Side-chain replacements in a minibinder against a DUF669 domain-containing protein from Bacillota

Target sequence: MTGFNLDFNNVYEGNGGKVEDGWYEVIVNRCSEDATPSGAEYTEFDLIIRNDLDQPSKNMHIFEKNFKAKATGKYNMTIFNTIGKACQLENGKTYNSFDELLNDFVGKTALVFAKNETSEYNGKTYENLNVKMWNQTKYPNVQHQFKGDGKGGAPLTGNGGPIDIQDEDLPF

Starting binder sequence: QPLPRSMEELKRRVREAFRRVKREGSLELAEQLRDMGILYFDLYQEREDWRRMFEREYGNEERVKEAFQQFIRIMLRVIKALEQ

Predicted complex (target, then binder):
């Protein structure tokens, strides 16, 4: 696409686009697995602050990452139960795969508390926006308009088919 | 086995190992190759000669991290496929 167009939902808001601490009504844009360069595996919930409600920072993203425990190599399923309850997934539903569970989150809504927190890694200080609480949405009638911001990651959730990856697909 | 001493040797070893994984359909070899990638990233982070070697090839730290992340993604996809 060679054209250009304006999107007034994606404007500079005077605070540099920072999401302040607070409660937000969100919709799950993407829920998928990924990994760090060091091999740590995690799920990522890409949450969008809904634009169908009068709230600050509409269309901004809040990311929730949940890592596998190194000792067990497995996720803490209490986290997914907590988020699933907030998102009103069906209690007791059986999924055929972990990917099927993750896909069930997409399009669901929740009320989250987001907080900017500092952390230290290798002597460097980082500021991150973290989800601290998950509650059921107060506005289940969804009229959010997705803007196609292109922040989808490359998921690890392949189709489970034959390996078709070639030598030249390797980065090194 | 000694560590690769150049980007060319490293690439050759990785590609030979990857071809063997595909040829044999071996989960164990796939996990070993993933672990080799993890080791190489650790060396990149800890050793100046490895940092310079990779940054010469990929341009900067961010591009090197992207390359390692993509390698891990690929190996995890392969491992998942072999576990089925």
């Amino acid at each position: 696409m060679t054209g250009f167009n304006l999107d007034f939902n994606n404007v500079y808001e005077g605070n540099g686009g920072k999401v302040e601490d607070g409660w937000y009504e969100v919709i799950v844009n993407r829920c998928s697995e990924d990994a760090t360069p060091s091999g740590a595996e995690y799920t990522e919930f890409d949450l969008i602050i809904r634009n169908d409600l009068d709230q600050p920072s509409k269309n901004m993203h809040i990311f929730e990452k949940n890592f596998k425990a190194k000792a067990t190599g497995k996720y803490n399923m209490t986290i997914f139960n907590t988020i699933g309850k907030a998102c009103q997934l069906e209690n007791g539903k059986t999924y055929n795969s972990f990917d099927e569970l993750l896909n069930d989150f997409v399009g669901k809504t929740a009320l989250v508390f987001a907080k900017n927190e500092t952390s230290e890694y290798n002597g460097k200080t980082y500021e991150n926006l973290n989800v601290k609480m998950w509650n059921q949405t107060k506005y289940p009638n969804v009229q959010h308009q997705f803007k196609g911001d292109g922040k989808g990651g490359a998921p690890l959730t392949g189709n489970g088919g034959p390996i078709d990856i070639q030598d030249e697909d390797l980065p090194f | 086995q000694p560590l690769p001493r150049s980007m060319e040797e490293l690439k050759r070893r990785v590609r030979e190992a990857f071809r063997r994984v595909k040829r044999e359909g071996s989960l164990e070899l796939a996990e070993q190759l993933r672990d080799m990638g993890i080791l190489y990233f650790d060396l990149y982070q800890e050793r100046e000669d490895w940092r310079r070697m990779f940054e010469r090839e990929y341009g900067n730290e961010e591009r090197v991290k992207e390359a390692f992340q993509q390698f891990i993604r690929i190996m995890l996809r392969v491992i998942k496929a072999l576990e089925q």

All structures and changes in binding described here are computed predictions, not measurements.

Design 1. F18Y adds a hydroxyl to binder Phe18, which lies in helix 1 against the target's Ile165, Asp167 and Leu170. The predicted interface is far worse than that of the starting sequence, which remains the working design. The model cannot place the variant reliably, so its contacts are unknown. The hydroxyl may be hard to accommodate among largely nonpolar neighbors.

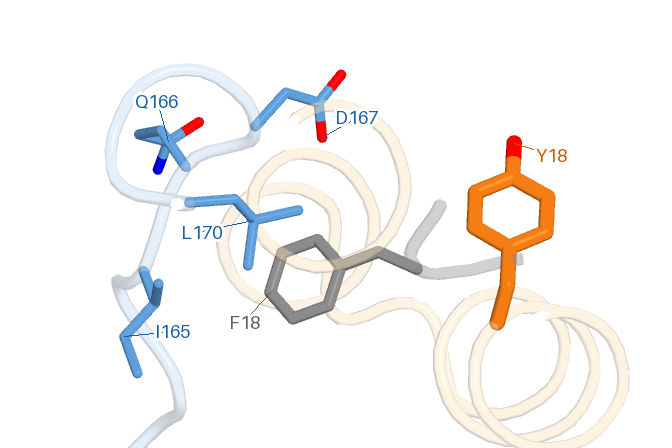
F18Y, overlaid on the earlier pose, with target Ile165, Asp167 and Leu170; close-ups show the old side chain in gray, the new one in orange and target residues in blue. Only one of the repeated predictions is pictured each time, with dashes for its possible hydrogen bonds; only those that persist from model to model count as bonds in the text.

Design 2. F68L and R73W both alter helix 4. Phe68 rests on target Pro37 and Phe172, while Arg73 forms a salt bridge with target Asp34 and touches Leu156. Against the working design, computed binding is far worse, and both replacements are dropped. No dependable binding geometry emerges. Losing an aromatic ring, losing a charge pair or adding tryptophan's bulk could each be responsible.

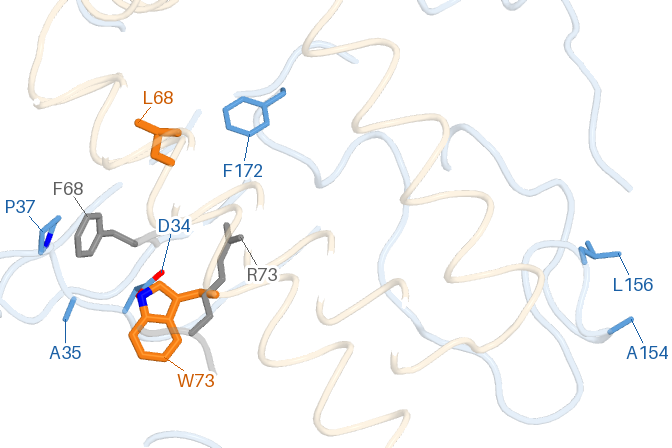
R73W and F68L with target Asp34, Pro37, Leu156 and Phe172.

Design 3. R77K exchanges one positive side chain for another in helix 4, where Arg77 contacts target Ile165. The model indicates an interface of about the same strength, and Arg77 stays. Lysine leans on target Leu156 instead, while binder Arg73 and Leu76 lose touch with that residue. The contacts seem to be redistributed without net gain.

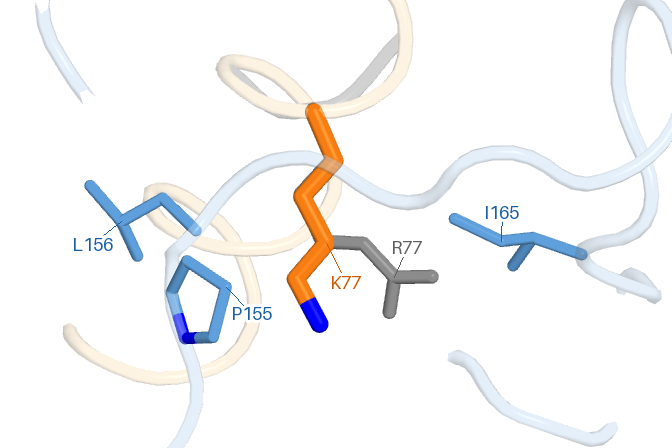
R77K with target Leu156 and Ile165.

Design 4. A81L and Q84T change the binder's C-terminal end. Ala81, in helix 4, grazes target Gly161, and Gln84, in the loop beyond, has no consistent partner. The binder's predicted hold is essentially unchanged, and neither replacement is kept. Leu81 reaches target Gly158 and Ile163, Thr84 brushes Gly158 and Gly160, and binder Lys22 also meets Ile163. This glycine-rich stretch is probably too flexible to reward extra contact.

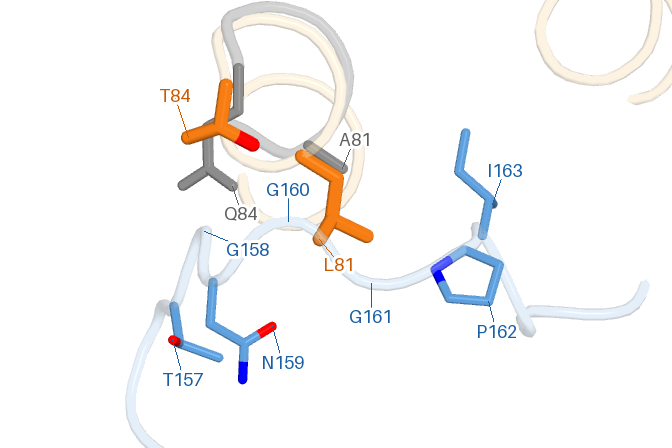
A81L and Q84T with target Gly158, Gly160, Gly161 and Ile163.

Design 5. I74V shortens a helix 4 side chain that sits against target Ile165 and Leu170. It appears to have little effect on predicted binding, so Ile74 stays. Valine keeps Leu170 and trades Ile165 for Asp169. Elsewhere, binder Lys22 gains a salt bridge to target Asp167, binder Arg19 stops packing against that aspartate, and binder Tyr58 meets target Phe172. These small shifts may offset the missing methyl group.

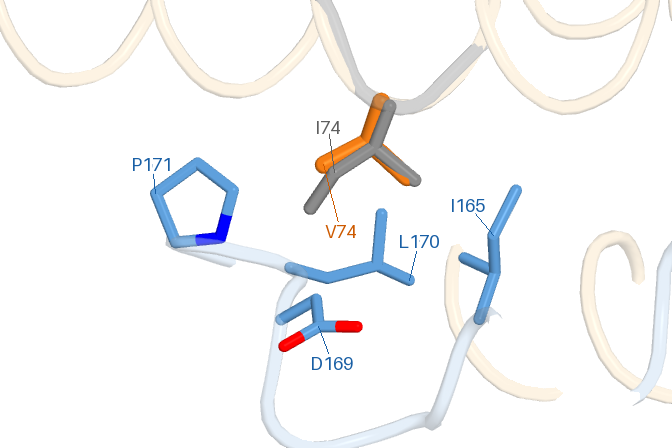
I74V with target Ile165, Asp169 and Leu170.

Design 6. L76P and A81V fall in helix 4, where Leu76 contacts target Glu41 and Leu156 and Ala81 lies just within reach of Gly161. The modelled interface is much poorer than that of the working design, and the pair is discarded. The variant's position on the target is uncertain. Proline is the likelier cause, because it lacks the backbone NH that a helix needs, but it is not tested alone.

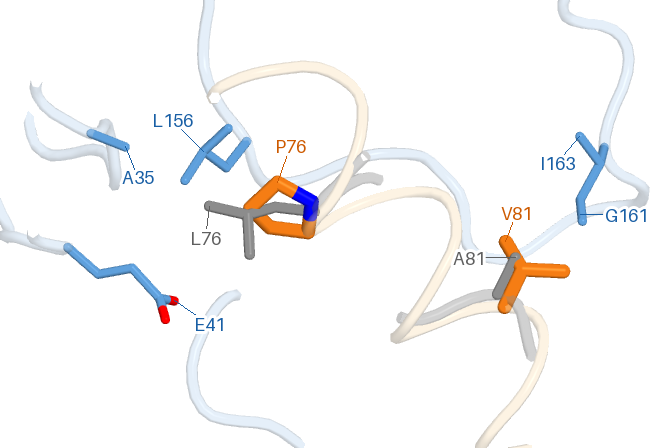
L76P and A81V, overlaid on the earlier pose, with target Glu41, Leu156 and Gly161.

Design 7. K11R and F71Q both face the target's C-terminal tail. Lys11, in helix 1, touches Phe172, and Phe71, in helix 4, lies against Leu170, Pro171 and Phe172. Compared with the working design, predicted binding is roughly equivalent, and neither replacement is adopted. Both new residues keep these partners, Gln71 adds a hydrogen bond to the Phe172 backbone, and binder Lys80 gains packing against target Leu156. The hydrogen bond may compensate for the lost ring.

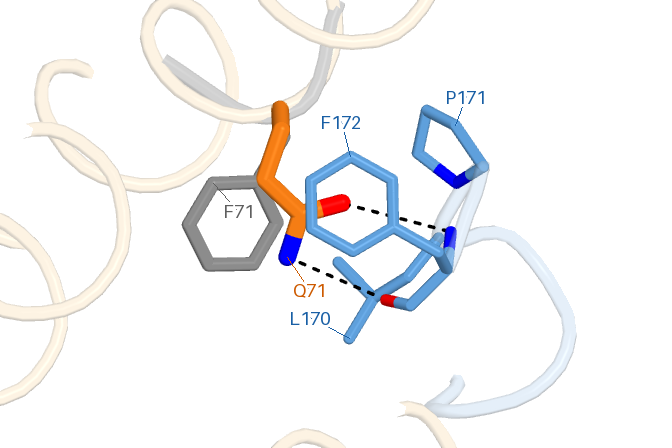
F71Q with target Leu170, Pro171 and Phe172.

Design 8. K22R and I72N address separate parts of the target. Lys22, in helix 1, hydrogen-bonds to the backbone of Ile165, and Ile72, in helix 4, rests on Gly39. The model finds that the pair strengthens the interface, and this becomes the working design. Arg22 keeps the backbone bond and adds one to target Gln166, while Asn72 bonds to the backbone of target Thr36 and Pro37. Binder Phe18, Gln69 and Arg73 gain packing against Gln166, Thr36 and Asp34, respectively, although binder Phe54 leaves Phe172 and Arg73 leaves Leu156. The added hydrogen bonds plausibly help, but neither replacement can be credited alone.

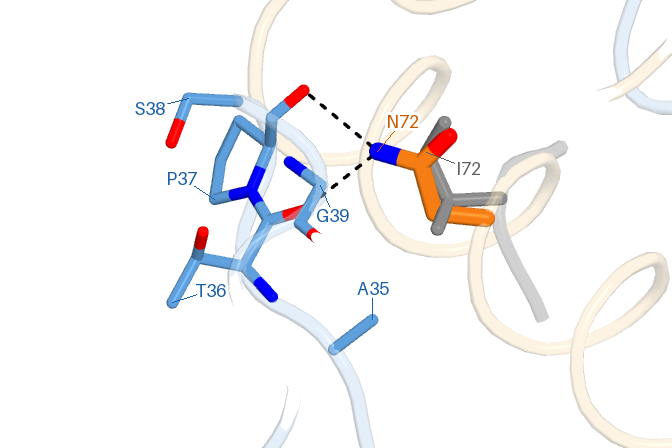
I72N with target Thr36, Pro37, Ser38 and Gly39.

Design 9. R22S and F68L shrink two side chains: Arg22, which bonds to target Ile165 and Gln166, and Phe68, which spans target Pro37 and Phe172. The predicted hold on the target loosens sharply, and the working design stands. Ser22 makes no lasting contact, and Leu68 retains only Phe172, suggesting that both are too short. F68L has now featured in two large losses, each time with another replacement, so its own share is unknown.

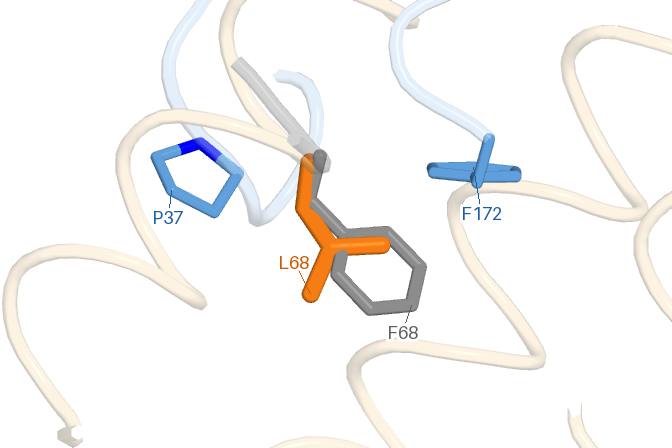
F68L with target Pro37 and Phe172.

Design 10. A67L and F68M alter neighbors in helix 4. Ala67 only skims target Pro171 and Phe172, whereas Phe68 is seated against Pro37 and Phe172. The pair appears to impair predicted binding and is not retained. Leu67 now presses on both of its partners, and Met68 keeps those of the phenylalanine. Binder Arg15 gains hydrogen bonds to the backbone of target Asp167 and Phe172, and binder Phe54 regains Phe172, but binder Tyr58 loses its bond to the Pro171 backbone. More contacts evidently need not mean a better fit: leucine may displace the tail, or methionine may pack less well than a rigid ring.

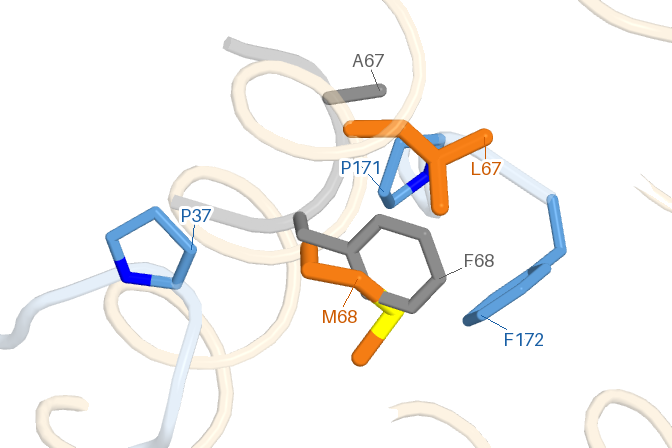
F68M and A67L with target Pro37, Pro171 and Phe172.

Design 11. A81E puts a negative charge at the end of helix 4, where Ala81 now lightly contacts target Gly158, Asn159, Gly160 and Ile163. The computed interface is about as good as that of the working design, which keeps alanine. Glu81 only grazes Ile163, consistent with a tolerant edge position. Binder Arg22 loses its hydrogen bonds to Ile165 and Gln166 at no evident cost, so these may not be essential.

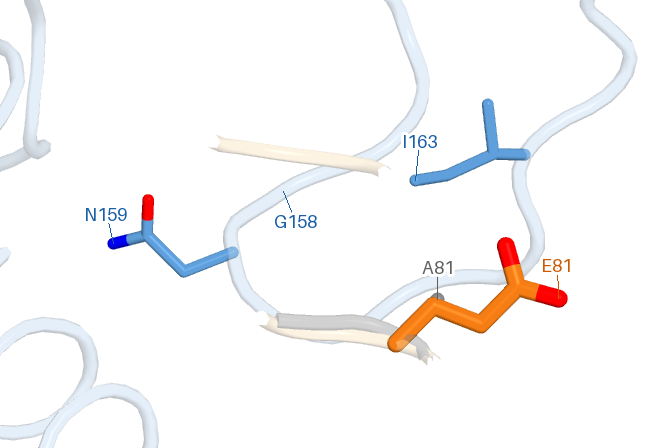
A81E with target Gly158, Asn159 and Ile163.

Design 12. N72F replaces the helix 4 asparagine that hydrogen-bonds to the backbone of target Thr36 and Pro37. Relative to the working design, predicted binding is better, and Phe72 is carried forward alongside Arg22. The ring gives up those bonds and lies across target Pro37, Ser38 and Gly39. These small residues leave a surface that a flat ring can cover, and burying it probably gains more than hydrogen bonds that compete with water.

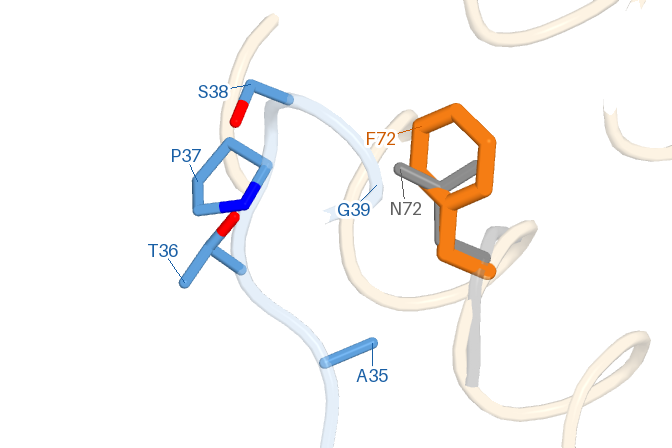
N72F with target Pro37, Ser38 and Gly39.

Design 13. R34K changes binder Arg34, in helix 2, which forms a salt bridge with target Glu41. In the model the interface is left about as strong as before, and arginine stays. Lysine makes the same salt bridge, suggesting that either positive group serves here.

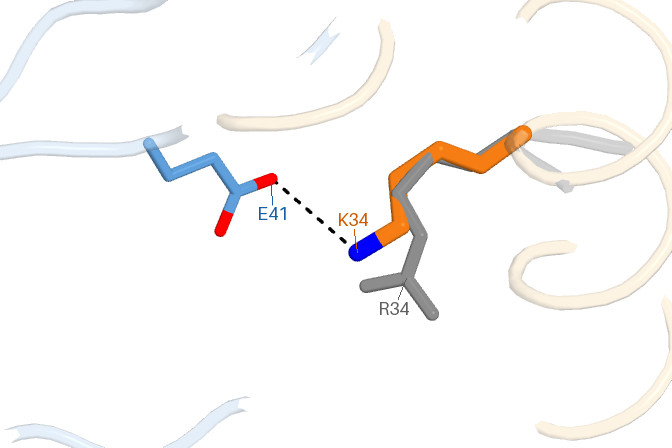
R34K with target Glu41.

Design 14. R73K makes the same exchange in helix 4, where Arg73 both lies against target Asp34 and forms a salt bridge with it. The modelled hold on the target loosens, so Arg73 is retained. Lysine preserves both interactions, and the contacts therefore do not explain the loss. Arginine's flat guanidinium group may simply pair better with this carboxylate.

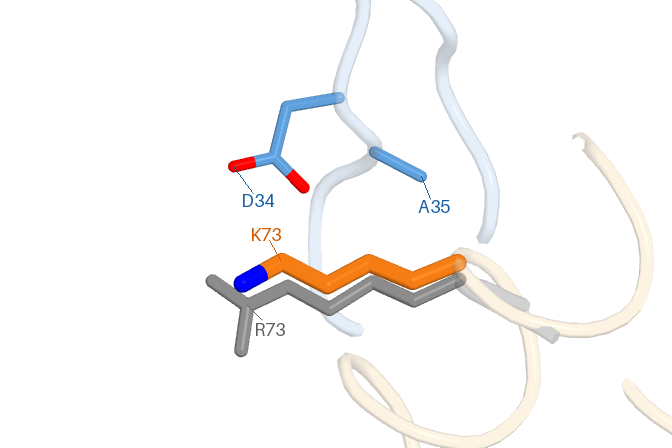
R73K with target Asp34 and Ala35.

Design 15. Y58L and Q69Y replace two hydrogen-bonding residues. Tyr58, in helix 3, bonds to the backbone of target Pro171, while Gln69, in helix 4, bonds to the backbone of target Ala35 and touches Thr36 and Pro37. The pair appears to weaken predicted binding and is dropped. Leu58 scarcely reaches Pro171. Tyr69 hydrogen-bonds to target Asp34 instead and lies against Asp34, Ala35 and Pro37, and binder Ala67 closes on Pro171 and Phe172. The lost backbone bonds may outweigh these gains; the Tyr58 bond also disappears in design 10, though neither design isolates it.

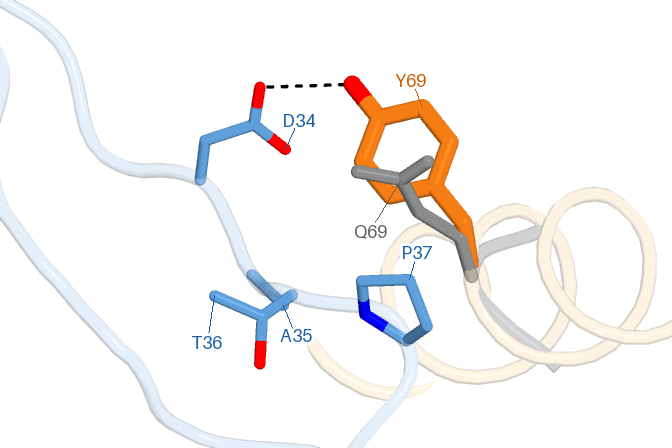
Q69Y with target Asp34, Ala35, Thr36 and Pro37.

The best design overall is design 12. It differs from the start by K22R and I72F and is predicted to bind far better.

Final binder sequence: QPLPRSMEELKRRVREAFRRVRREGSLELAEQLRDMGILYFDLYQEREDWRRMFEREYGNEERVKEAFQQFFRIMLRVIKALEQ

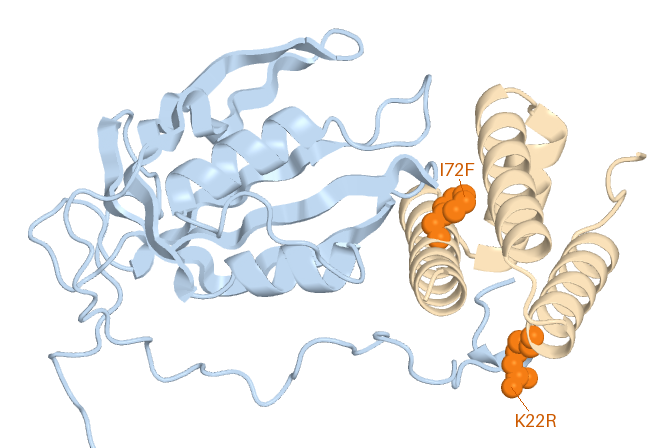
The final complex, with the target in pale blue, the binder in pale orange and the side chains that differ from the start as orange spheres.

The predictions favor a binder that grips both the target's C-terminal tail and its segment from Glu33 to Glu41. At the tail, binder Phe18 and Ile74 cover Ile165 and Leu170, while Leu10, Val14 and Phe71 gather around Phe172. This surface mostly suits nonpolar side chains, although valine at 74, and glutamine at 71 together with Arg11, are tolerated. On the other segment, the predictions favor an aromatic ring at binder position 72 over Pro37 to Gly39, and are consistent with keeping Phe68 between Pro37 and Phe172.

Around this core, the target's acidic residues are met by positive side chains. Asp34 prefers arginine at binder position 73, Glu41 accepts arginine or lysine at binder position 34, Asp167 pairs with Arg19, and Glu33 and Asp99 pair with Lys80. Binder Arg22, Tyr58 and Gln69 hydrogen-bond to the target's backbone and seem worth keeping, although the evidence for each comes from paired replacements.

The predictions disfavor tyrosine at binder position 18 and lysine at 73. With less certainty about the individual cause, they also argue against proline within helix 4, serine at 22, tryptophan at 73 and removal of the ring at 68. The changes tried at positions 77, 81 and 84 offer no predicted gain.